The target is the uncharacterized protein R07B1.6 from Caenorhabditis elegans.

Target sequence: MHLFFAHILAVSIVVRITDSCAATSGTTTTTIAPTTCTTCTTDLIGIVTGNDGDMTPTSAITADANGCSVITYTCERTPVVATDVVLITFYSDSQNPTDVGTENGVGTANVVMNCVNGQWVKEGIVINDVECQIIT

Starting binder sequence: PGNSVGSPAFQRAFRENFARMMRMLEQLERIFRDKIRKIMKSKDSEAEKLRQIERDLRTAGEIAIVIVQQFIRPLRIALAA

Predicted starting complex, target first:
Amino acid sequence: MHLFFAHILAVSIVVRITDSCAATSGTTTTTIAPTTCTTCTTDLIGIVTGNDGDMTPTSAITADANGCSVITYTCERTPVVATDVVLITFYSDSQNPTDVGTENGVGTANVVMNCVNGQWVKEGIVINDVECQIIT
Amino acid sequence: PGNSVGSPAFQRAFRENFARMMRMLEQLERIFRDKIRKIMKSKDSEAEKLRQIERDLRTAGEIAIVIVQQFIRPLRIALAA
């Protein structure tokens, strides 16, 4: 029994028209329907626990100028301890979480994410987990 | 009058705050050692892993500077006391 791999040759012919007046399709800005940028919930973000200095951050959802949801995670002790050095790390892959970045602060730190197509996004990357760590 | 650098009060403040700074730096090292270990085990390409490690080491360096700066403030207060 032989398995044949079909090779699909896609021949892309790029025709450049030098007059460049391909009609400007008028700016049909693709307006994302408000519900696709308002449907994100805190349940989409896992909280990483069990590592050195881990604690549970707080969260708040607000709206931006376009009415789309914004989430802010805040990492701090209650009450704030001014000498803490605080880290908040955000991760992309929920099954293989690699960090995307870390914010830090003295006493408190925050990370802000935007709701895009039902997912929380930071700097163009979908974020699935957050980790708050206190260095004392 | 405030404390001089040689006074027992200042020397005590120095030892306590230096010890705290060292403990914080040790915790920082443990935290970032663990983050780097997770990057090494990830599904990302080797080039992406190296990029992530470099970013994490830069961040750890920035945080280490913040920790050192926290060490100085209590010493200034001790000198002014």
């Amino acid at each position: 029994m032989h398995l044949f791999f079909a090779h699909i040759l896609a021949v892309s012919i790029v025709v450049r028209i030098t007059d460049s007046c391909a009609a400007t399709s008028g700016t049909t800005t693709t307006t994302i329907a408000p519900t696709t940028c308002t449907t994100c919930t805190t349940d989409l973000i896992g909280i990483v626990t069990g590592n050195d200095g881990d604690m549970t951050p707080t969260s708040a959802i607000t709206a931006d100028a376009n009415g789309c949801s914004v989430i802010t995670y805040t990492c701090e002790r209650t009450p704030v301890v001014a000498t803490d050095v605080v880290l908040i790390t955000f991760y992309s892959d929920s099954q293989n979480p690699t960090d995307v970045g870390t914010e830090n602060g003295v006493g408190t730190a925050n990370v802000v994410m935007n709701c895009v197509n039902g997912q929380w996004v930071k700097e163009g990357i979908v974020i699935n987990d957050v980790e708050c760590q206190i260095i004392t | 009058p405030g404390n001089s650098v040689g006074s027992p009060a200042f020397q005590r403040a120095f030892r306590e705050n230096f010890a705290r700074m060292m403990r914080m730096l040790e915790q920082l090292e443990r935290i970032f050692r663990d983050k780097i270990r997770k990057i090494m085990k990830s599904k990302d390409s080797e080039a992406e892993k190296l990029r992530q490690i470099e970013r994490d080491l830069r961040t750890a360096g920035e945080i280490a500077i913040v920790i050192v700066q926290q060490f100085i403030r209590p010493l200034r207060i001790a000198l002014a006391a």

All structures and binding effects here are computed, not measured.

The first mutant makes two edits to the starting binder, our initial template: Met24→Asn and Asp44→Ser. Met24, in helix 1, lies against the target's Val85, Ile135 and Thr136, while Asp44, in the loop between the helices, touches target Thr98. Predicted affinity is about the same, and the template stays. Asn24 keeps only the Ile135 contact, and Ser44 just grazes target Asn96 and Thr98, suggesting that the lost contacts contribute little.

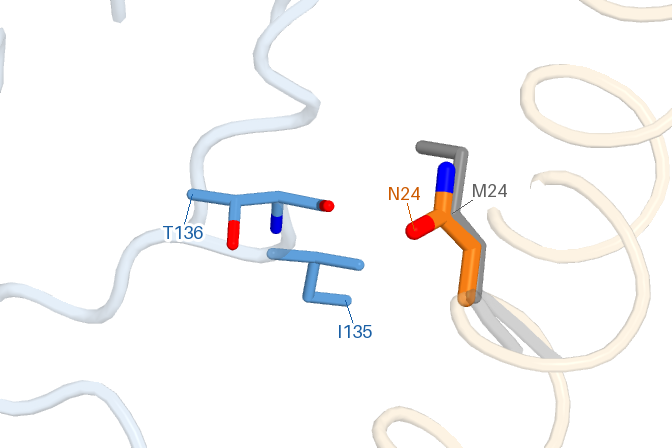
Met24→Asn near target Ile135 and Thr136, with the old binder overlaid on the new pose (old side chain gray, new orange, target blue). The close-ups each come from a single predicted structure, whose polar contacts are dashed; the text counts only contacts that most of the models share.

Gln27→Arg and Lys35→Asn change two polar residues in helix 1. Gln27 hydrogen-bonds to the target's Asp52 and the backbone of its Ile134 and Thr136. Lys35 hydrogen-bonds to target Thr89, Tyr91 and Gln133 and forms a salt bridge with Glu131. This mutant scores far below the template and cannot be placed reliably on the target. Disrupting both networks is the likely cause, though the edits' effects cannot be separated.

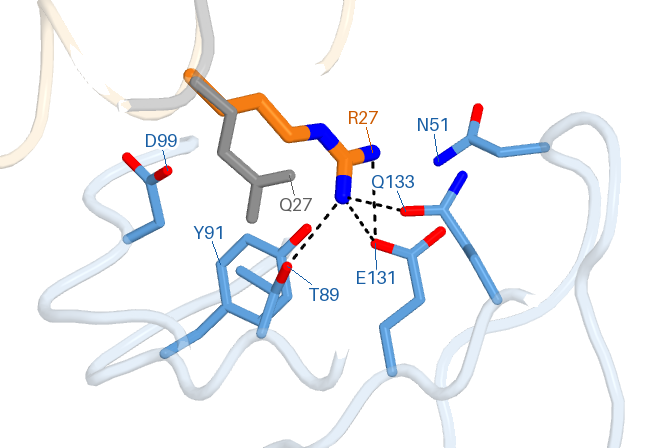
Gln27→Arg, with the old binder overlaid on the new pose and target Asn51, Thr89, Tyr91, Asp99, Glu131 and Gln133 drawn.

Next come Leu28→Val and Ile31→Tyr. Both original residues rest against target Ile135, and Ile31 also meets target Asp52 and Gln133. The pair is predicted to weaken binding greatly. Val28 hardly reaches Ile135, while Tyr31 leaves it and hydrogen-bonds to target Thr89, Tyr91 and Glu131. Those new bonds apparently cannot make up for lost hydrophobic packing and altered bonding at binder Gln27.

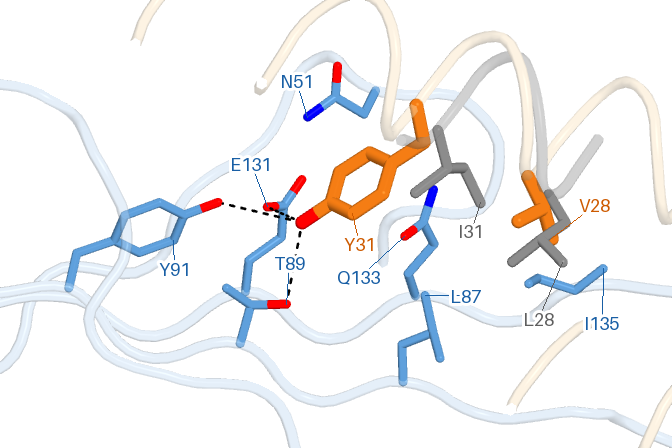
Leu28→Val and Ile31→Tyr among target residues including Thr89, Tyr91, Glu131 and Ile135.

Gln27→Arg returns, now with Arg30→Gln. In the template, both positions engage target Asp52, Gln27 by a hydrogen bond and Arg30 by a salt bridge. Predicted affinity is lower. Arg27 takes over the salt bridge but loses the bond to target Thr136 and the contact with Ile135, and Gln30 scarcely meets Asp52. One arginine seems unable to do the work of the original pair.

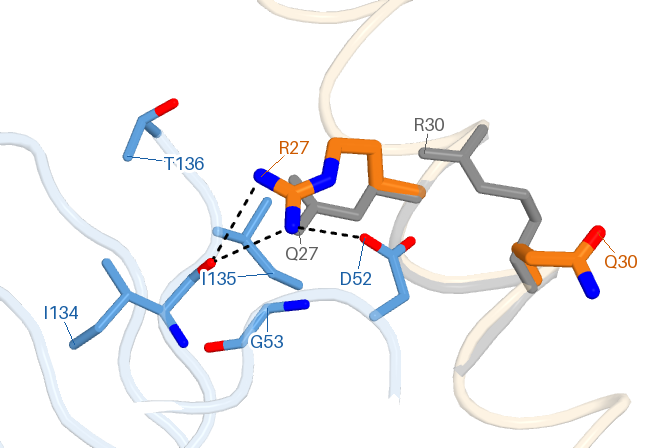
Gln27→Arg and Arg30→Gln beside target Asp52, Ile134, Ile135 and Thr136.

Ile31→Asp is paired with Ser42→Asn. Ile31 sits among target Asp52, Gln133 and Ile135, whereas Ser42 only brushes target Asn96. The mutant is expected to be a much weaker binder, and no reliable pose emerges. A plausible explanation is that aspartate removes hydrophobic surface and puts a negative charge beside the target's own Asp52, although that edit is not tested alone.

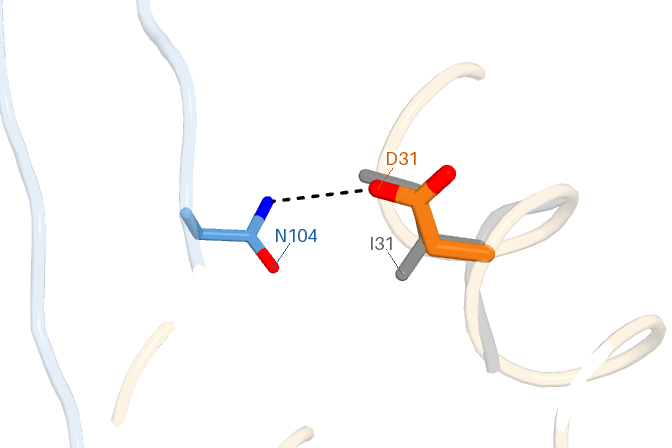
Ile31→Asp with target Asn104, the old binder overlaid on the new pose.

Ser42→Leu and Asp56→Arg alter two little-used positions: Ser42 has its glancing contact with target Asn96, and Asp56, in helix 2, has no consistent partner. The edits are predicted to be harmless but are not kept. Both new side chains reach target Pro97, and Arg56 also touches target Val100. Binder Lys35 loses its bond to target Thr89, which may offset these gains.

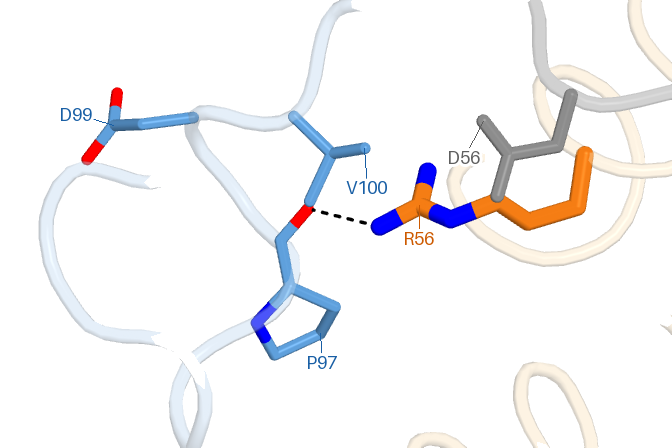
Asp56→Arg near target Pro97, Asp99 and Val100.

Arg55→Met and Gln70→Tyr both fall in helix 2. Arg55 lies against target Val100 and hydrogen-bonds to its backbone, while Gln70 skims target Ala82, Thr83, Val85 and Val106. The combination is predicted to be harmful. Tyr70 settles against Val106, but Met55 has no lasting contact. Methionine's inability to replace arginine's hydrogen bond may be responsible, though tyrosine's bulk could also matter.

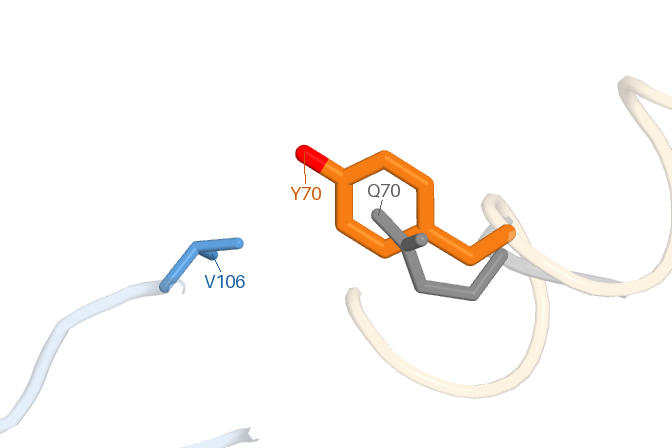
Gln70→Tyr beside target Val106, with the old binder superimposed on the new pose.

Met24→Gln and Ile63→Thr put a polar residue in each helix. Met24 contacts target Val85, Ile135 and Thr136, and Ile63 contacts target Leu87 and Asn104. This mutant scores above the template and replaces it. Gln24 hydrogen-bonds to the backbone of target Thr83 and Ile135, while Thr63 bonds to Asn104 and still touches Leu87. Both add hydrogen bonds while retaining some packing, so either could explain the gain. The shorter Asn24 tried earlier presumably cannot reach those backbone groups.

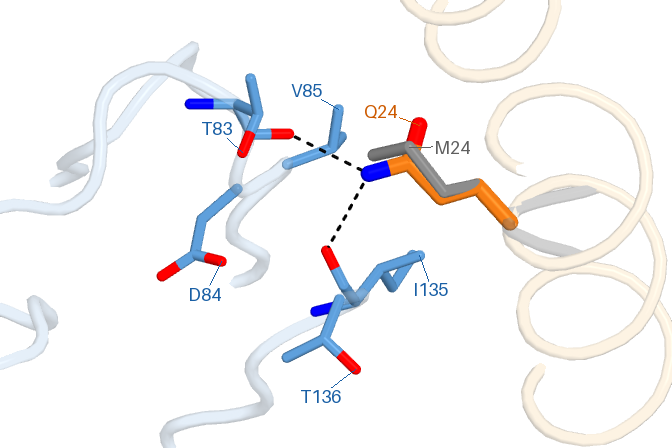
Met24→Gln among target Thr83, Val85, Ile135 and Thr136, with the old binder superimposed on the new pose.

On this template, Lys43→Gly and Asp44→His change the binder's loop, where Lys43 grazes target Asn96 and Asp44 now hydrogen-bonds to it. Predicted affinity hardly moves, so neither edit is adopted. Gly43 bonds to Asn96 through its backbone, and His44 bonds to target Asn96 and Thr98. Glycine's added flexibility might cancel the value of the new bonds.

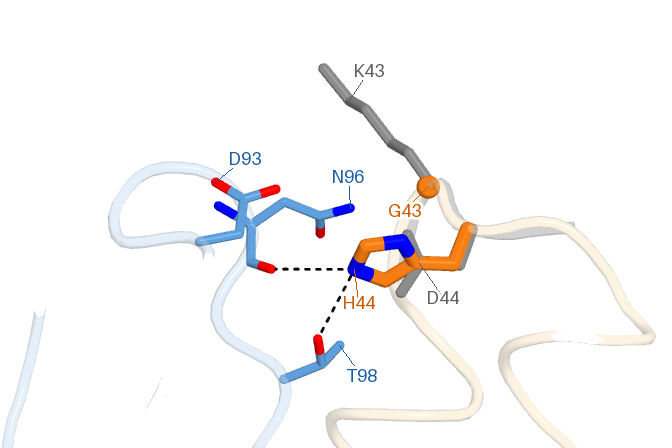
Lys43→Gly and Asp44→His near target Asp93, Asn96 and Thr98, the old binder overlaid on the new pose.

In helix 2, Gln52→His replaces a residue touching target Thr98, and Arg58→Trp replaces one with no regular partner. The mutant scores level with the template, which stays. His52 makes only faint contact with target Thr98 and Asp99, and Trp58 finds target Phe4, outside the main site. Aromatic packing there may add little, or be offset by the loss of binder Lys35's salt bridge.

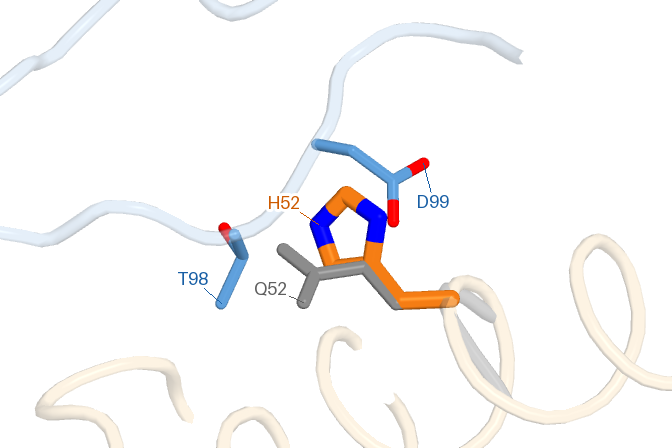
Gln52→His beside target Thr98 and Asp99, the old binder overlaid on the new pose.

Asp44→His appears again, this time with Ile39→Val. Asp44 bonds to target Asn96, and Ile39, in helix 1, has no stable target contact. The pair is predicted to strengthen binding slightly, and both edits enter the template. His44 touches and hydrogen-bonds to target Asn96 and Thr98, while Val39 just brushes target Pro97. Histidine's fuller contact with this target loop may help, but it brings no net gain alongside Gly43, so its companion edit seems to matter.

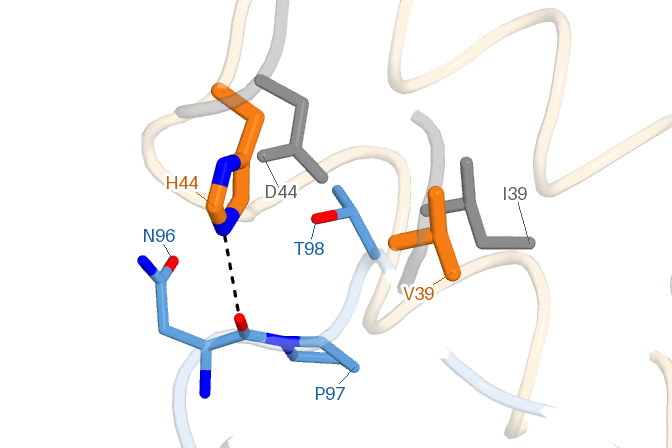
Ile39→Val and Asp44→His with target Asn96, Pro97 and Thr98.

Glu29→Gln and Lys38→Phe follow in helix 1. Glu29 has no consistent partner, and Lys38 hydrogen-bonds to target Asn51. Predicted binding is essentially unchanged, as is the template. Gln29 stays unengaged, while Phe38 lies against target Ser94, Gln95 and Pro97. Giving up a hydrogen bond for this packing looks like an even trade.

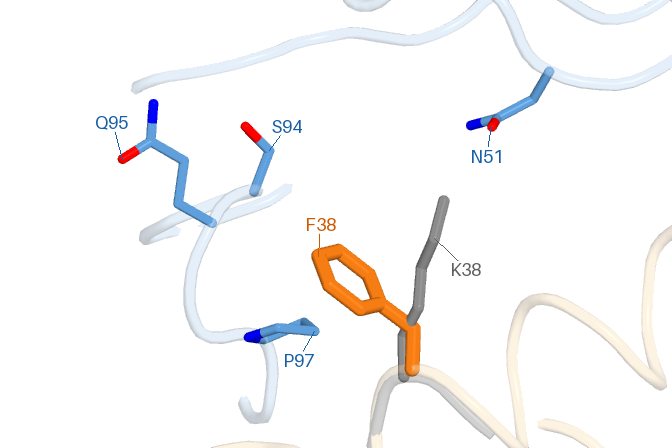
Lys38→Phe with target Asn51, Ser94, Gln95 and Pro97.

Another mutant combines Glu29→Phe, at that same unengaged position, with Gln70→Leu, where the glutamine now rests on target Val106. It is expected to bind about as well as the template and is set aside. Phe29 finds no regular partner, and Leu70 contacts target Thr83 instead of Val106, probably exchanging one modest contact for another.

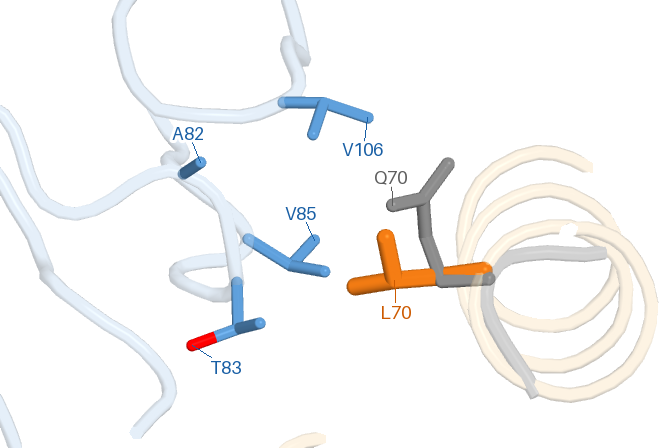
Gln70→Leu near target Ala82, Thr83, Val85 and Val106.

Gln70→Val comes with Pro74→Glu, further along helix 2. Gln70 touches target Val106, while Pro74 makes no lasting contact. Predicted affinity is slightly higher, and this mutant becomes the template. Val70 spans target Thr83 and Val106, Glu74 also meets Thr83, and binder Arg73 gains a bond to the backbone of target Ala82. Compact valine may fit this spot well, and removing proline may steady the helix, but neither effect is isolated.

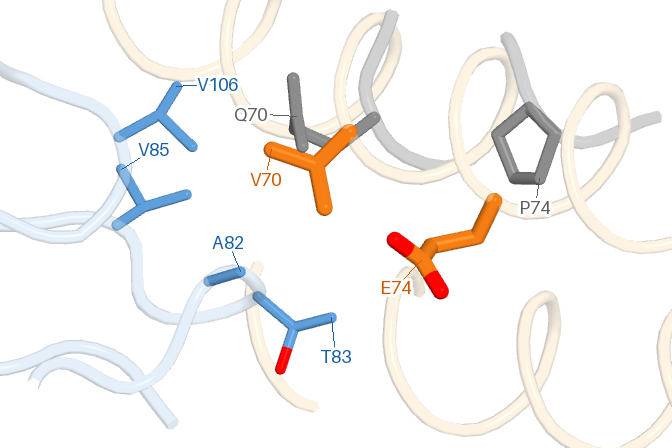
Gln70→Val and Pro74→Glu near target Ala82, Thr83, Val85 and Val106.

Asp34→Leu and Val70→Asn replace, respectively, a helix 1 residue that skims target Asn51 and the valine spanning target Thr83 and Val106. The edits are predicted to be neutral and are not carried forward. Leu34 sits more closely against Asn51, and Asn70 hydrogen-bonds to the backbone of Thr83. Binder position 70 thus appears to accept a polar contact in place of packing.

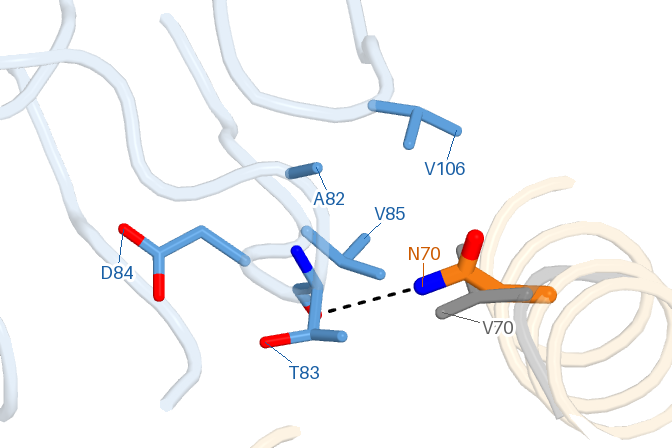
Val70→Asn with target Ala82 through Val85 and Val106, the old binder superimposed on the new pose.

Next are Arg30→His and Gln52→Ile. Arg30 forms the salt bridge with target Asp52. The binder's Gln52 by now touches target Thr98 and Val100 and bonds to the backbone of Asp99 and Val100. The mutant scores about the same, leaving the template in place. His30 hydrogen-bonds to Asp52, perhaps standing in for arginine. Ile52 only grazes target Pro97 and Thr98, suggesting that the glutamine's bonds are dispensable.

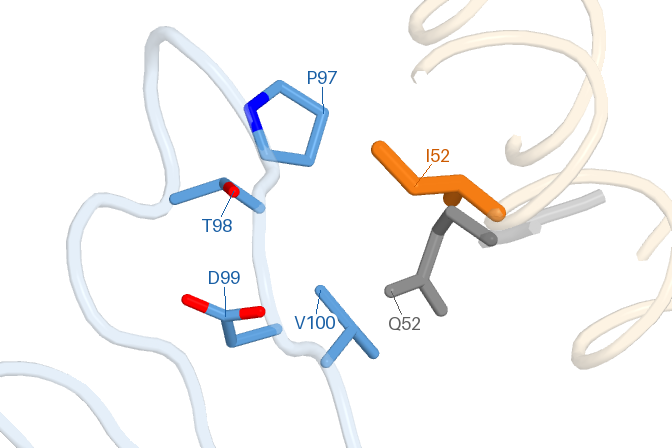
Gln52→Ile alongside target Pro97, Thr98, Asp99 and Val100.

Lys38→Asn and Val66→Met change a lysine bonded to target Asn51 and a helix 2 valine resting on target Val85. There is no clear shift in predicted affinity, and neither is kept. Asn38 has only a faint contact with target Pro97, while Met66 reaches target Asn104 and Gly105. The Asn51 bond again looks optional, and methionine's new packing may substitute for valine's.

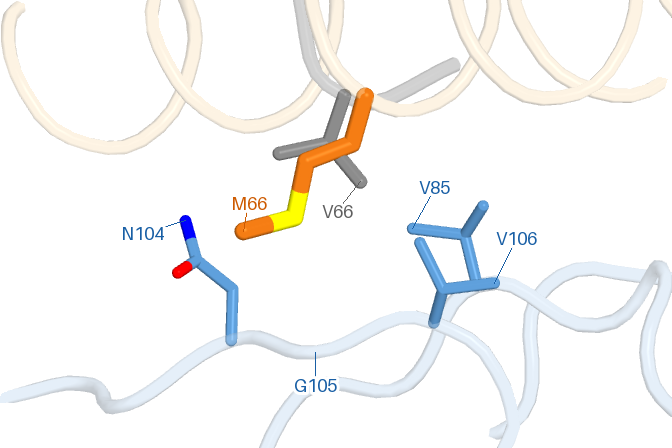
Val66→Met among target Val85, Asn104, Gly105 and Val106.

Asp34→Asn and Lys38→Arg are conservative edits around target Asn51, which Asp34 brushes and Lys38 hydrogen-bonds to. They are predicted to be harmless, and the template holds. Asn34 remains at the fringe, while Arg38 bonds to the backbone of target Ser94 instead. Position 38 seems able to switch partners at little cost.

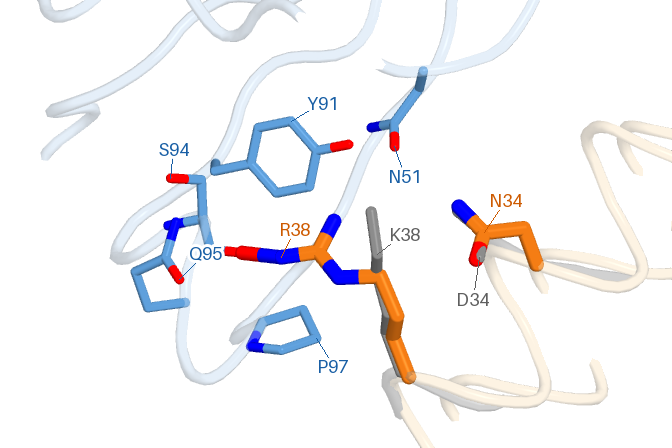
Asp34→Asn and Lys38→Arg with target Asn51, Tyr91, Ser94, Gln95 and Pro97.

Thr59→Asn and Arg73→Leu alter helix 2, where Thr59 touches target Thr102 and Arg73 bonds to the backbone of target Ala82. The mutant scores on a par with the template and is not adopted. Asn59 adds a hydrogen bond to Thr102, while Leu73 disengages, so the gain and the loss may roughly balance.

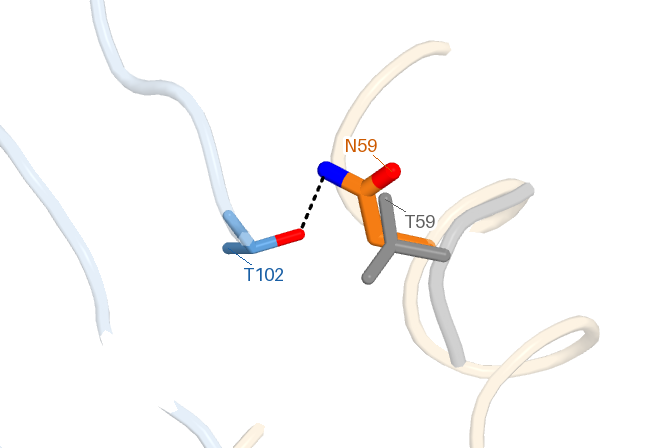
Thr59→Asn beside target Thr102.

The best design overall carries Met24→Gln, Ile39→Val, Asp44→His, Ile63→Thr, Gln70→Val and Pro74→Glu. It scores far above the starting binder, and its interface is modelled with confidence.

Final binder sequence: PGNSVGSPAFQRAFRENFARMMRQLEQLERIFRDKIRKVMKSKHSEAEKLRQIERDLRTAGETAIVIVQVFIRELRIALAA

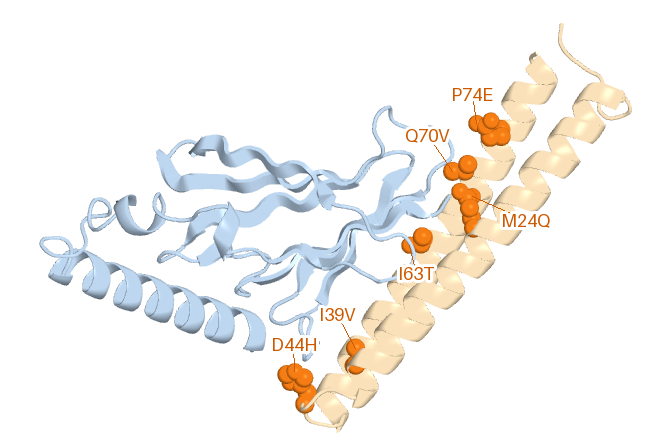
The final complex, with the target pale blue, the binder pale orange and side chains that differ from the start as orange spheres.

Against this target, the predictions favor a first helix that combines aliphatic packing with well-placed polar groups. Binder Leu28 and Ile31 cover target Ile135, Gln27 bonds to the neighboring target backbone, and Lys35 pairs with target Glu131 and nearby polar side chains. Position 30 appears to suit a residue that can engage target Asp52, such as arginine or histidine.

Around that core, the clearest predicted gain comes from Gln24 and Thr63 together, side chains that both pack and hydrogen-bond. Smaller gains come from His44 at the target's Asn96 and Thr98, paired with Val39, and from Val70 with Glu74 near target Thr83. Binder positions 29, 34, 38 and 52 tolerate varied chemistry, and extra peripheral contacts often leave predicted affinity unchanged.

The predictions disfavor the mutants that put tyrosine or aspartate at binder position 31, place arginine at 27, shorten Leu28 or Lys35, or combine methionine at 55 with tyrosine at 70. Each warning comes from paired edits, but together they favor preserving the packing on target Ile135 and the hydrogen bonds around it before adding contacts elsewhere.